Side-chain changes in a nanobody designed against excisionase

Target, a bacterial excisionase or one domain of it: MTTERWASVEDVARHLGVAKDSVYRWIETRSLPAHKIRRLWKFQLSEVDEWVRAGGADAHDGAAKGGPR

Starting nanobody: QVQLVESGGGLVQAGGSLKVSCAASGRTSLINAMAWFRQAPGKEREFVSGIDWDGDAKYADSVKGRFTISRDNTKNTVSLQMDSLKPEDTAVYYCAASIRDDDDLYNERLYNYWGQGTQVTVSS

The site comprised the target's helical residues Val9, Lys20, Asp21, Tyr24, Arg25, Ile27 and Glu28, strand residues Lys36, Leu40 and Trp41, and loop residues Arg38 and Arg39. All structures and binding outcomes here were computed, not measured. Numbering runs sequentially along each chain, without an antibody scheme. Each step mutated the template, the best nanobody so far, and was compared with it.

Step 1, Ser29Gln in CDR1, was predicted to be tolerated, and the template stayed unchanged. Both residues hydrogen-bonded to target Lys36 through their backbone, which may explain why the side chain mattered little.

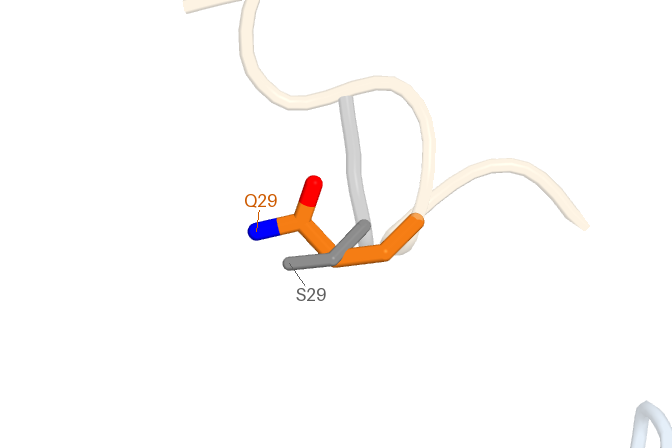
Ser29Gln, with the old side chain gray and the new orange; target residues, blue in close-ups, are too distant to appear here. Throughout, dashed lines are the polar contacts of just the one model drawn; the discussion ignores those that don't recur across predictions.

Step 2, Ser29Gln/Leu30Trp/Asp54Glu, was predicted to strengthen binding greatly and became the template. Leu30 had packed against target Trp41, whereas the larger Trp30 also reached Ile27 and Glu28. Gln29 kept its backbone bond, and binder Ile99 gained packing on Trp41. Broader nonpolar contact plausibly outweighed the losses: Glu54 in CDR2 lacked the aspartate's salt bridges to target Arg38 and Arg39, and binder Arg27 released the Glu28 backbone.

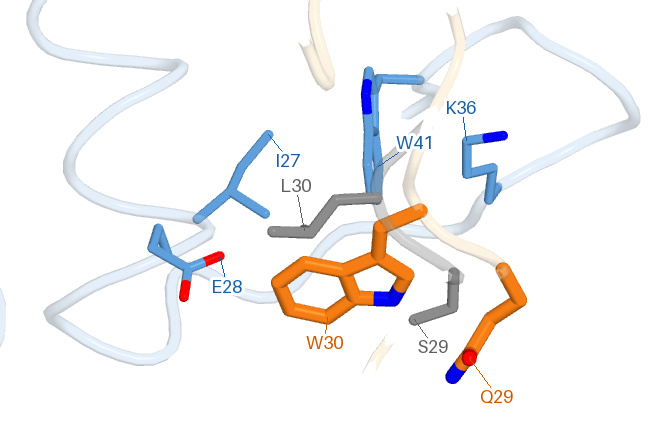
Leu30Trp and Ser29Gln beside target Ile27, Glu28, Lys36 and Trp41.

Step 3, Asn32Gln in CDR1, made the modelled interface deteriorate sharply and was dropped. Asn32 had hydrogen-bonded to target Lys36 and the Arg39 backbone while packing against Arg39. The variant could not be placed reliably, suggesting that even the same amide, one carbon farther out, did not fit.

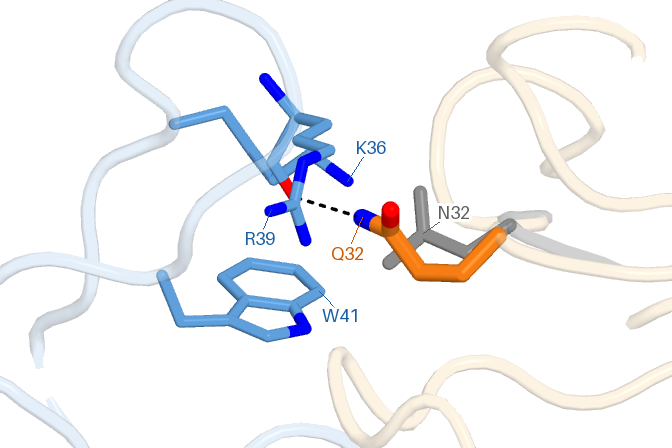
Asn32Gln with target Lys36, Arg39 and Trp41.

Step 4, Asp101Trp in CDR3, was predicted to be severely damaging and was discarded. Asp101 had hydrogen-bonded to target Tyr24, Arg39 and the Trp41 backbone, and nestled against Leu40 and Trp41. No trustworthy complex emerged with tryptophan, whose bulky ring probably could neither fit there nor replace the carboxylate's bonds.

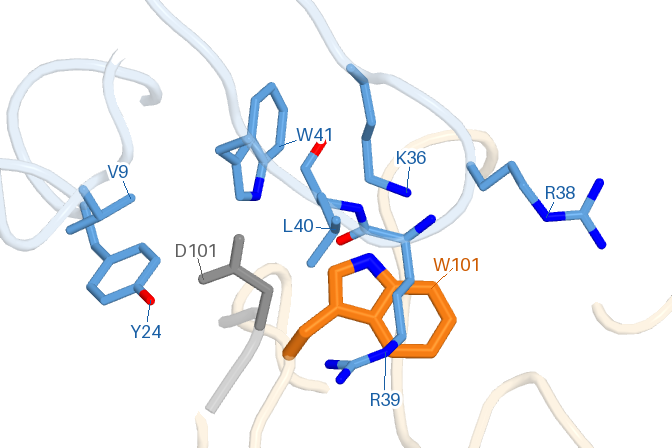
Asp101Trp laid onto the template's pose, near target Tyr24, Arg39, Leu40 and Trp41.

Step 5, Trp53Arg in CDR2, left predicted binding about the same, so the template stood. Trp53 had lain against target Arg38 and Arg39. Arginine kept the Arg39 packing, apparently enough here, although it brought a positive charge near target Lys36.

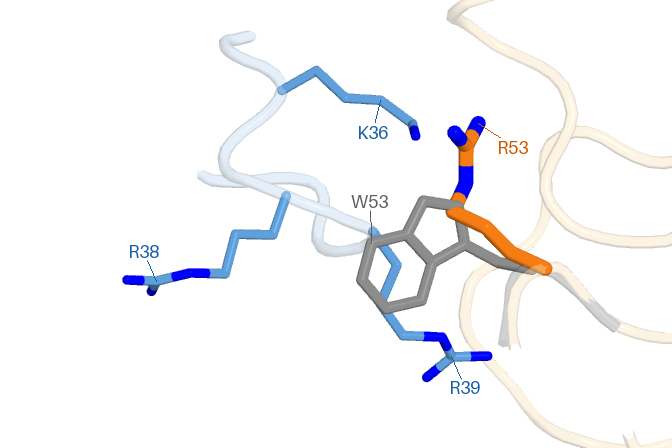
Trp53Arg beside target Lys36, Arg38 and Arg39.

Step 6, Trp30Leu, was predicted to weaken binding and was not kept. Leucine still touched target Trp41 but no longer Ile27 or Glu28. Binder Ile99, Asp101 and Arg109 also lost contacts, while Arg27 and Ile31 regained hydrogen bonds. This isolated reversal credited tryptophan with at least part of the gain in step 2.

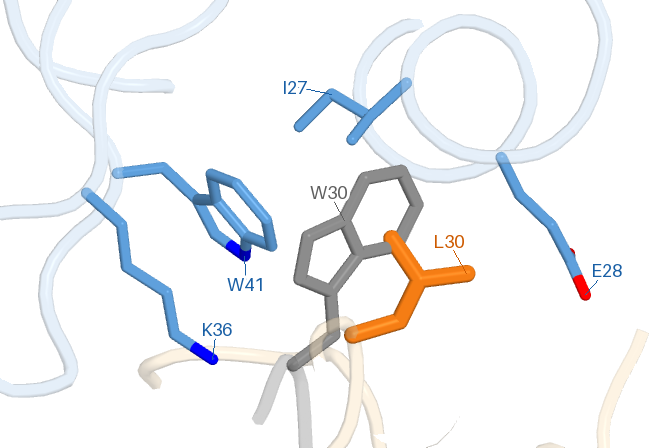
Trp30Leu with target Ile27, Glu28, Lys36 and Trp41.

Step 7, Asn32Ile/Ile99Val/Glu108Leu, was expected to hurt badly and was rejected. The model gave no dependable placement. Isoleucine could not supply Asn32's side-chain hydrogen bonds, and valine shortened a residue that had packed against target Trp41; Glu108 had made no lasting contact. The loss of Asn32 was a plausible cause, but was not isolated.

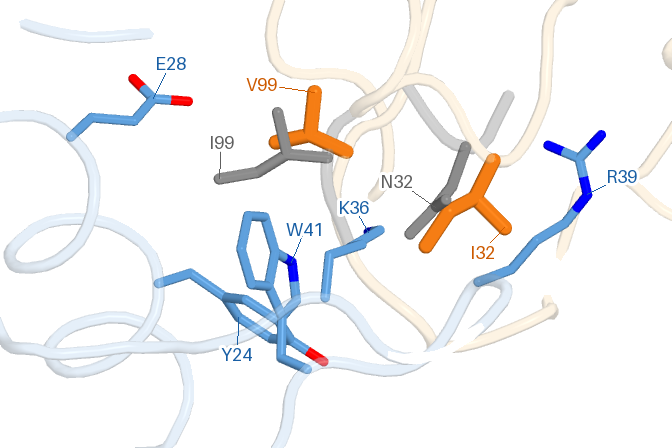
Asn32Ile and Ile99Val near target Tyr24, Lys36, Arg39 and Trp41.

In step 8, Arg100Tyr/Glu108Trp/Arg109His, the variant was predicted to bind much more weakly and was set aside. Tyr100 still packed against target Tyr24, but exchanged a salt bridge to Asp21 for a hydrogen bond. His109 lost another bridge to Asp21, binder Asp102 lost its pairing with target Lys20, and position 108 remained out of contact. Together, these lost charge pairs probably explained the decline.

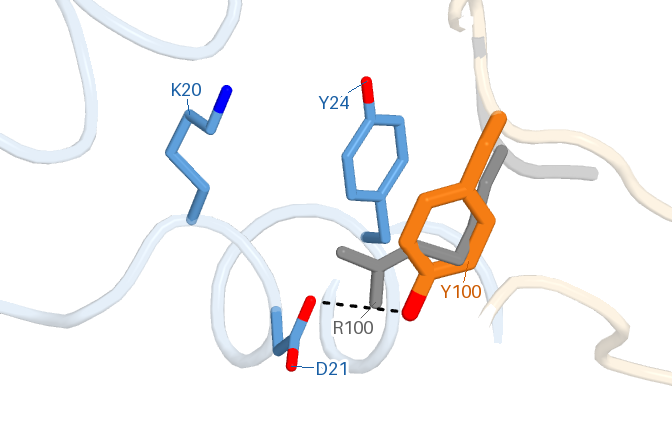
Arg100Tyr beside target Lys20, Asp21 and Tyr24.

Step 9, Asn112Arg in CDR3, improved the modelled interface and gave a new template. Asparagine had made no stable contact, but the long, positive arginine bridged to target Asp21 and Glu28 and packed against Arg25 and Glu28. Reaching these acids evidently compensated for the like charge of Arg25 and for binder Arg109 losing its bridge to Asp21.

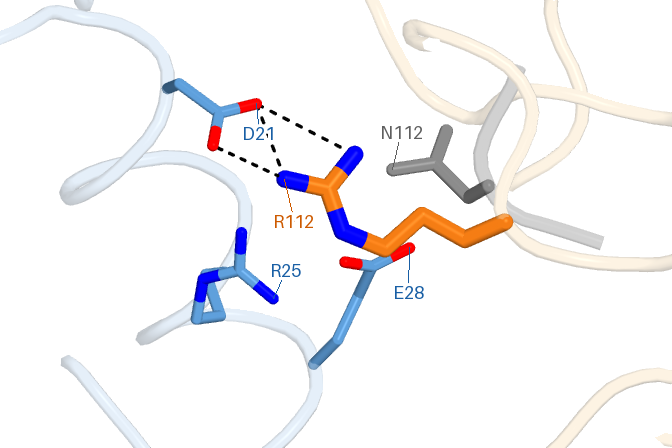
Asn112Arg with target Asp21, Arg25 and Glu28.

Step 10, Ile31Asp/Trp53Asn/Asp101Gln, was predicted to be highly damaging and went no further. Ile31 had lacked a steady contact, but the other mutations removed the ring lying on target Arg38 and Arg39 and the carboxylate bonded to Tyr24 and Trp41. With no reliable model of the complex, their shares could not be separated.

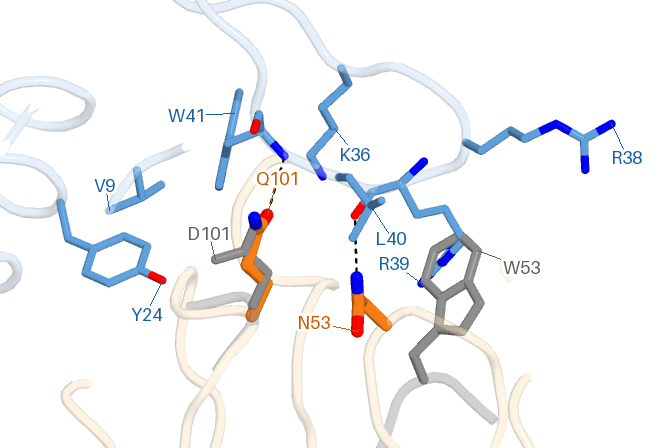
Asp101Gln and Trp53Asn near target Tyr24, Arg38, Arg39 and Trp41.

Step 11, Trp53Arg/Asp104Tyr/Arg112Asp, was predicted to weaken binding greatly and was abandoned. Asp112 lost the arginine's salt bridges and set a negative charge beside target Glu28, while binder Ile99 slipped off target Tyr24. Arg53 again approached target Lys36 but had been tolerated alone, and position 104 stayed out of contact, leaving the charge reversal the likeliest cause.

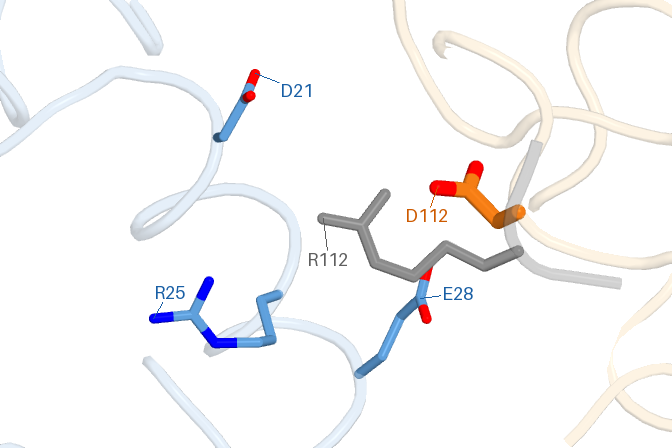
Arg112Asp beside target Asp21, Arg25 and Glu28.

Step 12 repeated Trp30Leu on the newer template; it was expected to hurt and was not adopted. Leucine kept target Trp41 and added a backbone bond to Lys36, but gave up Ile27 and Glu28, and binder Trp53 lost target Arg38. The smaller side chain again seemed to cover too little surface.

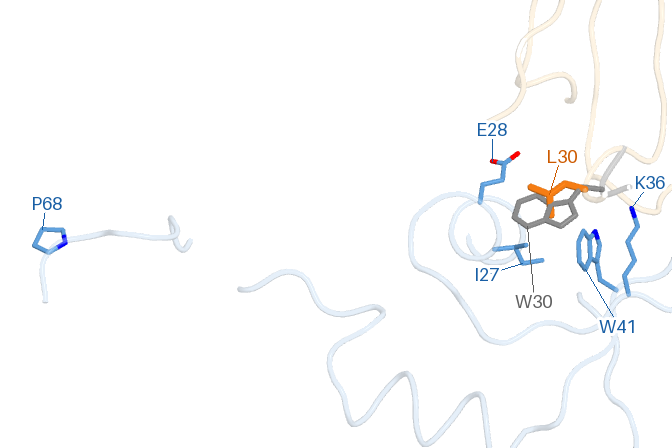
Trp30Leu near target Ile27, Glu28, Lys36 and Trp41.

With step 13, Asp101Pro/Arg112Lys/Tyr113Arg, the modelled interface deteriorated, and the template was retained. Proline packed against target Tyr24, Arg39 and Leu40 but made none of the aspartate's hydrogen bonds. Lys112 only grazed Asp21 and Glu28, and binder Asp102 lost target Lys20. Arg113 replaced tyrosine's hydrogen bond and packing at Glu28 with a salt bridge, apparently too little compensation.

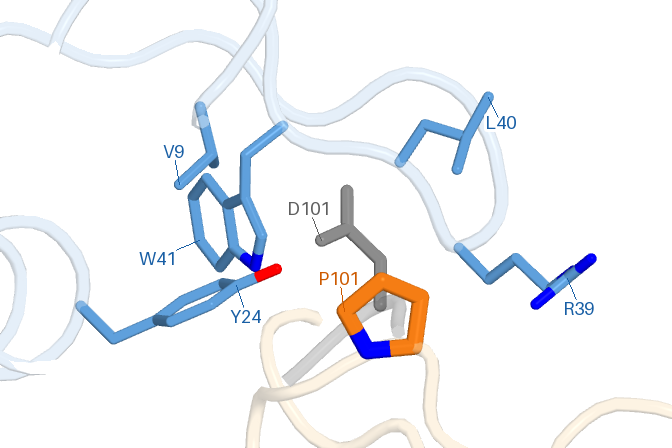
Asp101Pro with target Tyr24, Arg39, Leu40 and Trp41.

Step 14, Arg109Glu in CDR3, made no appreciable difference to predicted binding and was not carried forward. Arg109 had left target Asp21 when Arg112 arrived, and glutamate made no steady contact either, which probably made this charge reversal harmless.

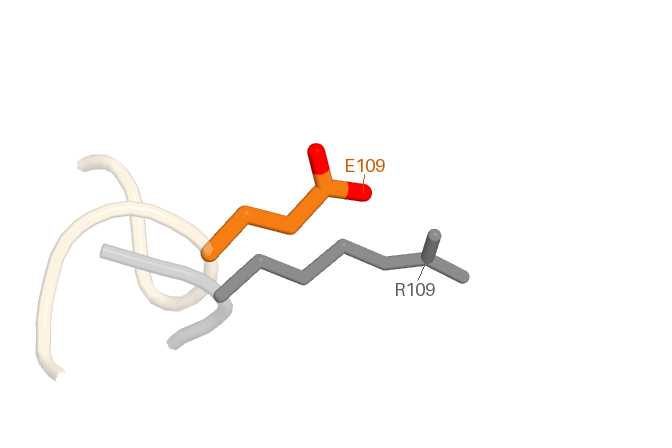
Arg109Glu, with no target residue near enough to draw.

Step 15, Ala33Gly/Asp52Ser/Tyr113Lys, was predicted to be advantageous and became the template. Positions 33 and 52 had no persistent target contact before or after, and Lys113 merely brushed target Glu28, where tyrosine had packed and hydrogen-bonded. The contacts did not explain the gain, and no mutation could be credited alone.

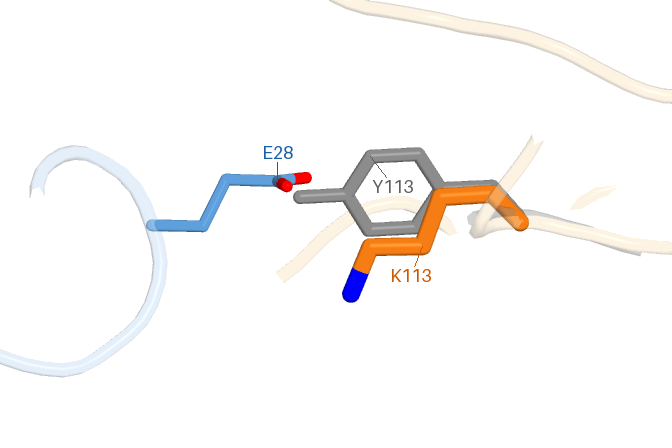
Tyr113Lys beside target Glu28.

Step 16, Asn32Ile/Arg100His/Asp101Lys, was expected to hurt severely and was rejected. It removed the amide bonded to target Lys36 and Arg39, the arginine paired with Asp21, and the carboxylate beside Tyr24 and Trp41. No convincing complex was found, perhaps because several anchors vanished together.

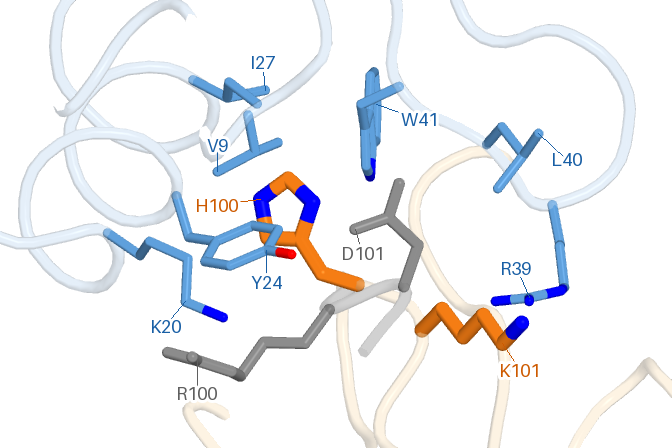
Asp101Lys and Arg100His laid onto the template's pose, near target Lys20, Tyr24, Arg39 and Trp41.

Step 17, Asp101Asn/Asp103Leu/Arg112Gly, gave a variant predicted to bind far more weakly, which was dropped. Asn101 preserved much of the aspartate's fit but lost the side-chain bond to target Tyr24 and the backbone bond to Arg39. Leu103 gave up a salt bridge to Arg39 and Gly112 one to Asp21, while binder Asn32 and Trp53 lost packing. Stripping charge from both sides of the site probably outweighed a new backbone bond from binder Trp30 to target Lys36.

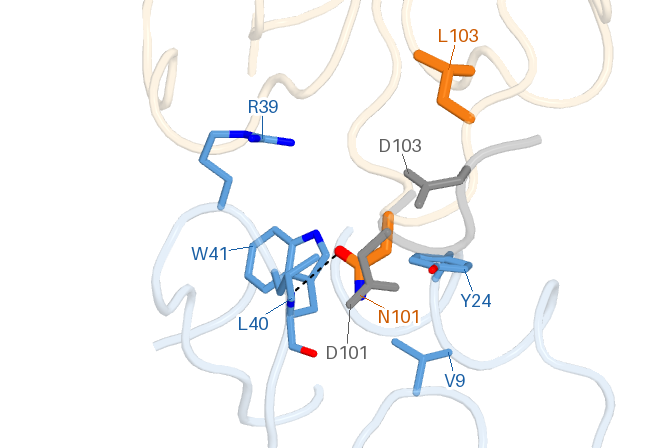
Asp101Asn and Asp103Leu near target Tyr24, Arg39, Leu40 and Trp41.

The best design came from step 15 and carried Ser29Gln/Leu30Trp/Ala33Gly/Asp52Ser/Asp54Glu/Asn112Arg/Tyr113Lys. It was predicted to bind far more tightly than the starting nanobody, with a confidently modelled interface in which Glu54 did reach target Arg39.

Final nanobody: QVQLVESGGGLVQAGGSLKVSCAASGRTQWINGMAWFRQAPGKEREFVSGISWEGDAKYADSVKGRFTISRDNTKNTVSLQMDSLKPEDTAVYYCAASIRDDDDLYNERLYRKWGQGTQVTVSS

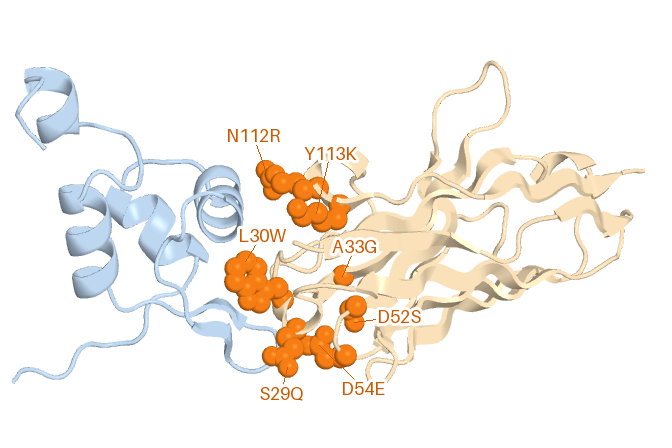
The final complex, with the target pale blue, the binder pale orange and side chains differing from the start as orange spheres.

The predictions favored a binder that covered the target's Tyr24, Ile27 and Trp41 with nonpolar side chains, notably a large aromatic at position 30 alongside Ile99. They favored short polar residues, Asn32 and Asp101, to hydrogen-bond with the target's Lys36, Tyr24 and the backbone from Arg39 to Trp41. Around these they favored matched charges: binder Arg100 and Arg112 toward target Asp21, and binder Asp102 and Asp103 toward target Lys20 and Arg39 respectively, although positions 100 and 103 were changed only in combinations and 102 never. Binder positions 29, 53 and 109 each tolerated the substitution tested alone. The changes to avoid, on these predictions, were shrinking Trp30, lengthening Asn32, putting bulk at 101 and, most likely, removing or reversing the charges that paired with the target.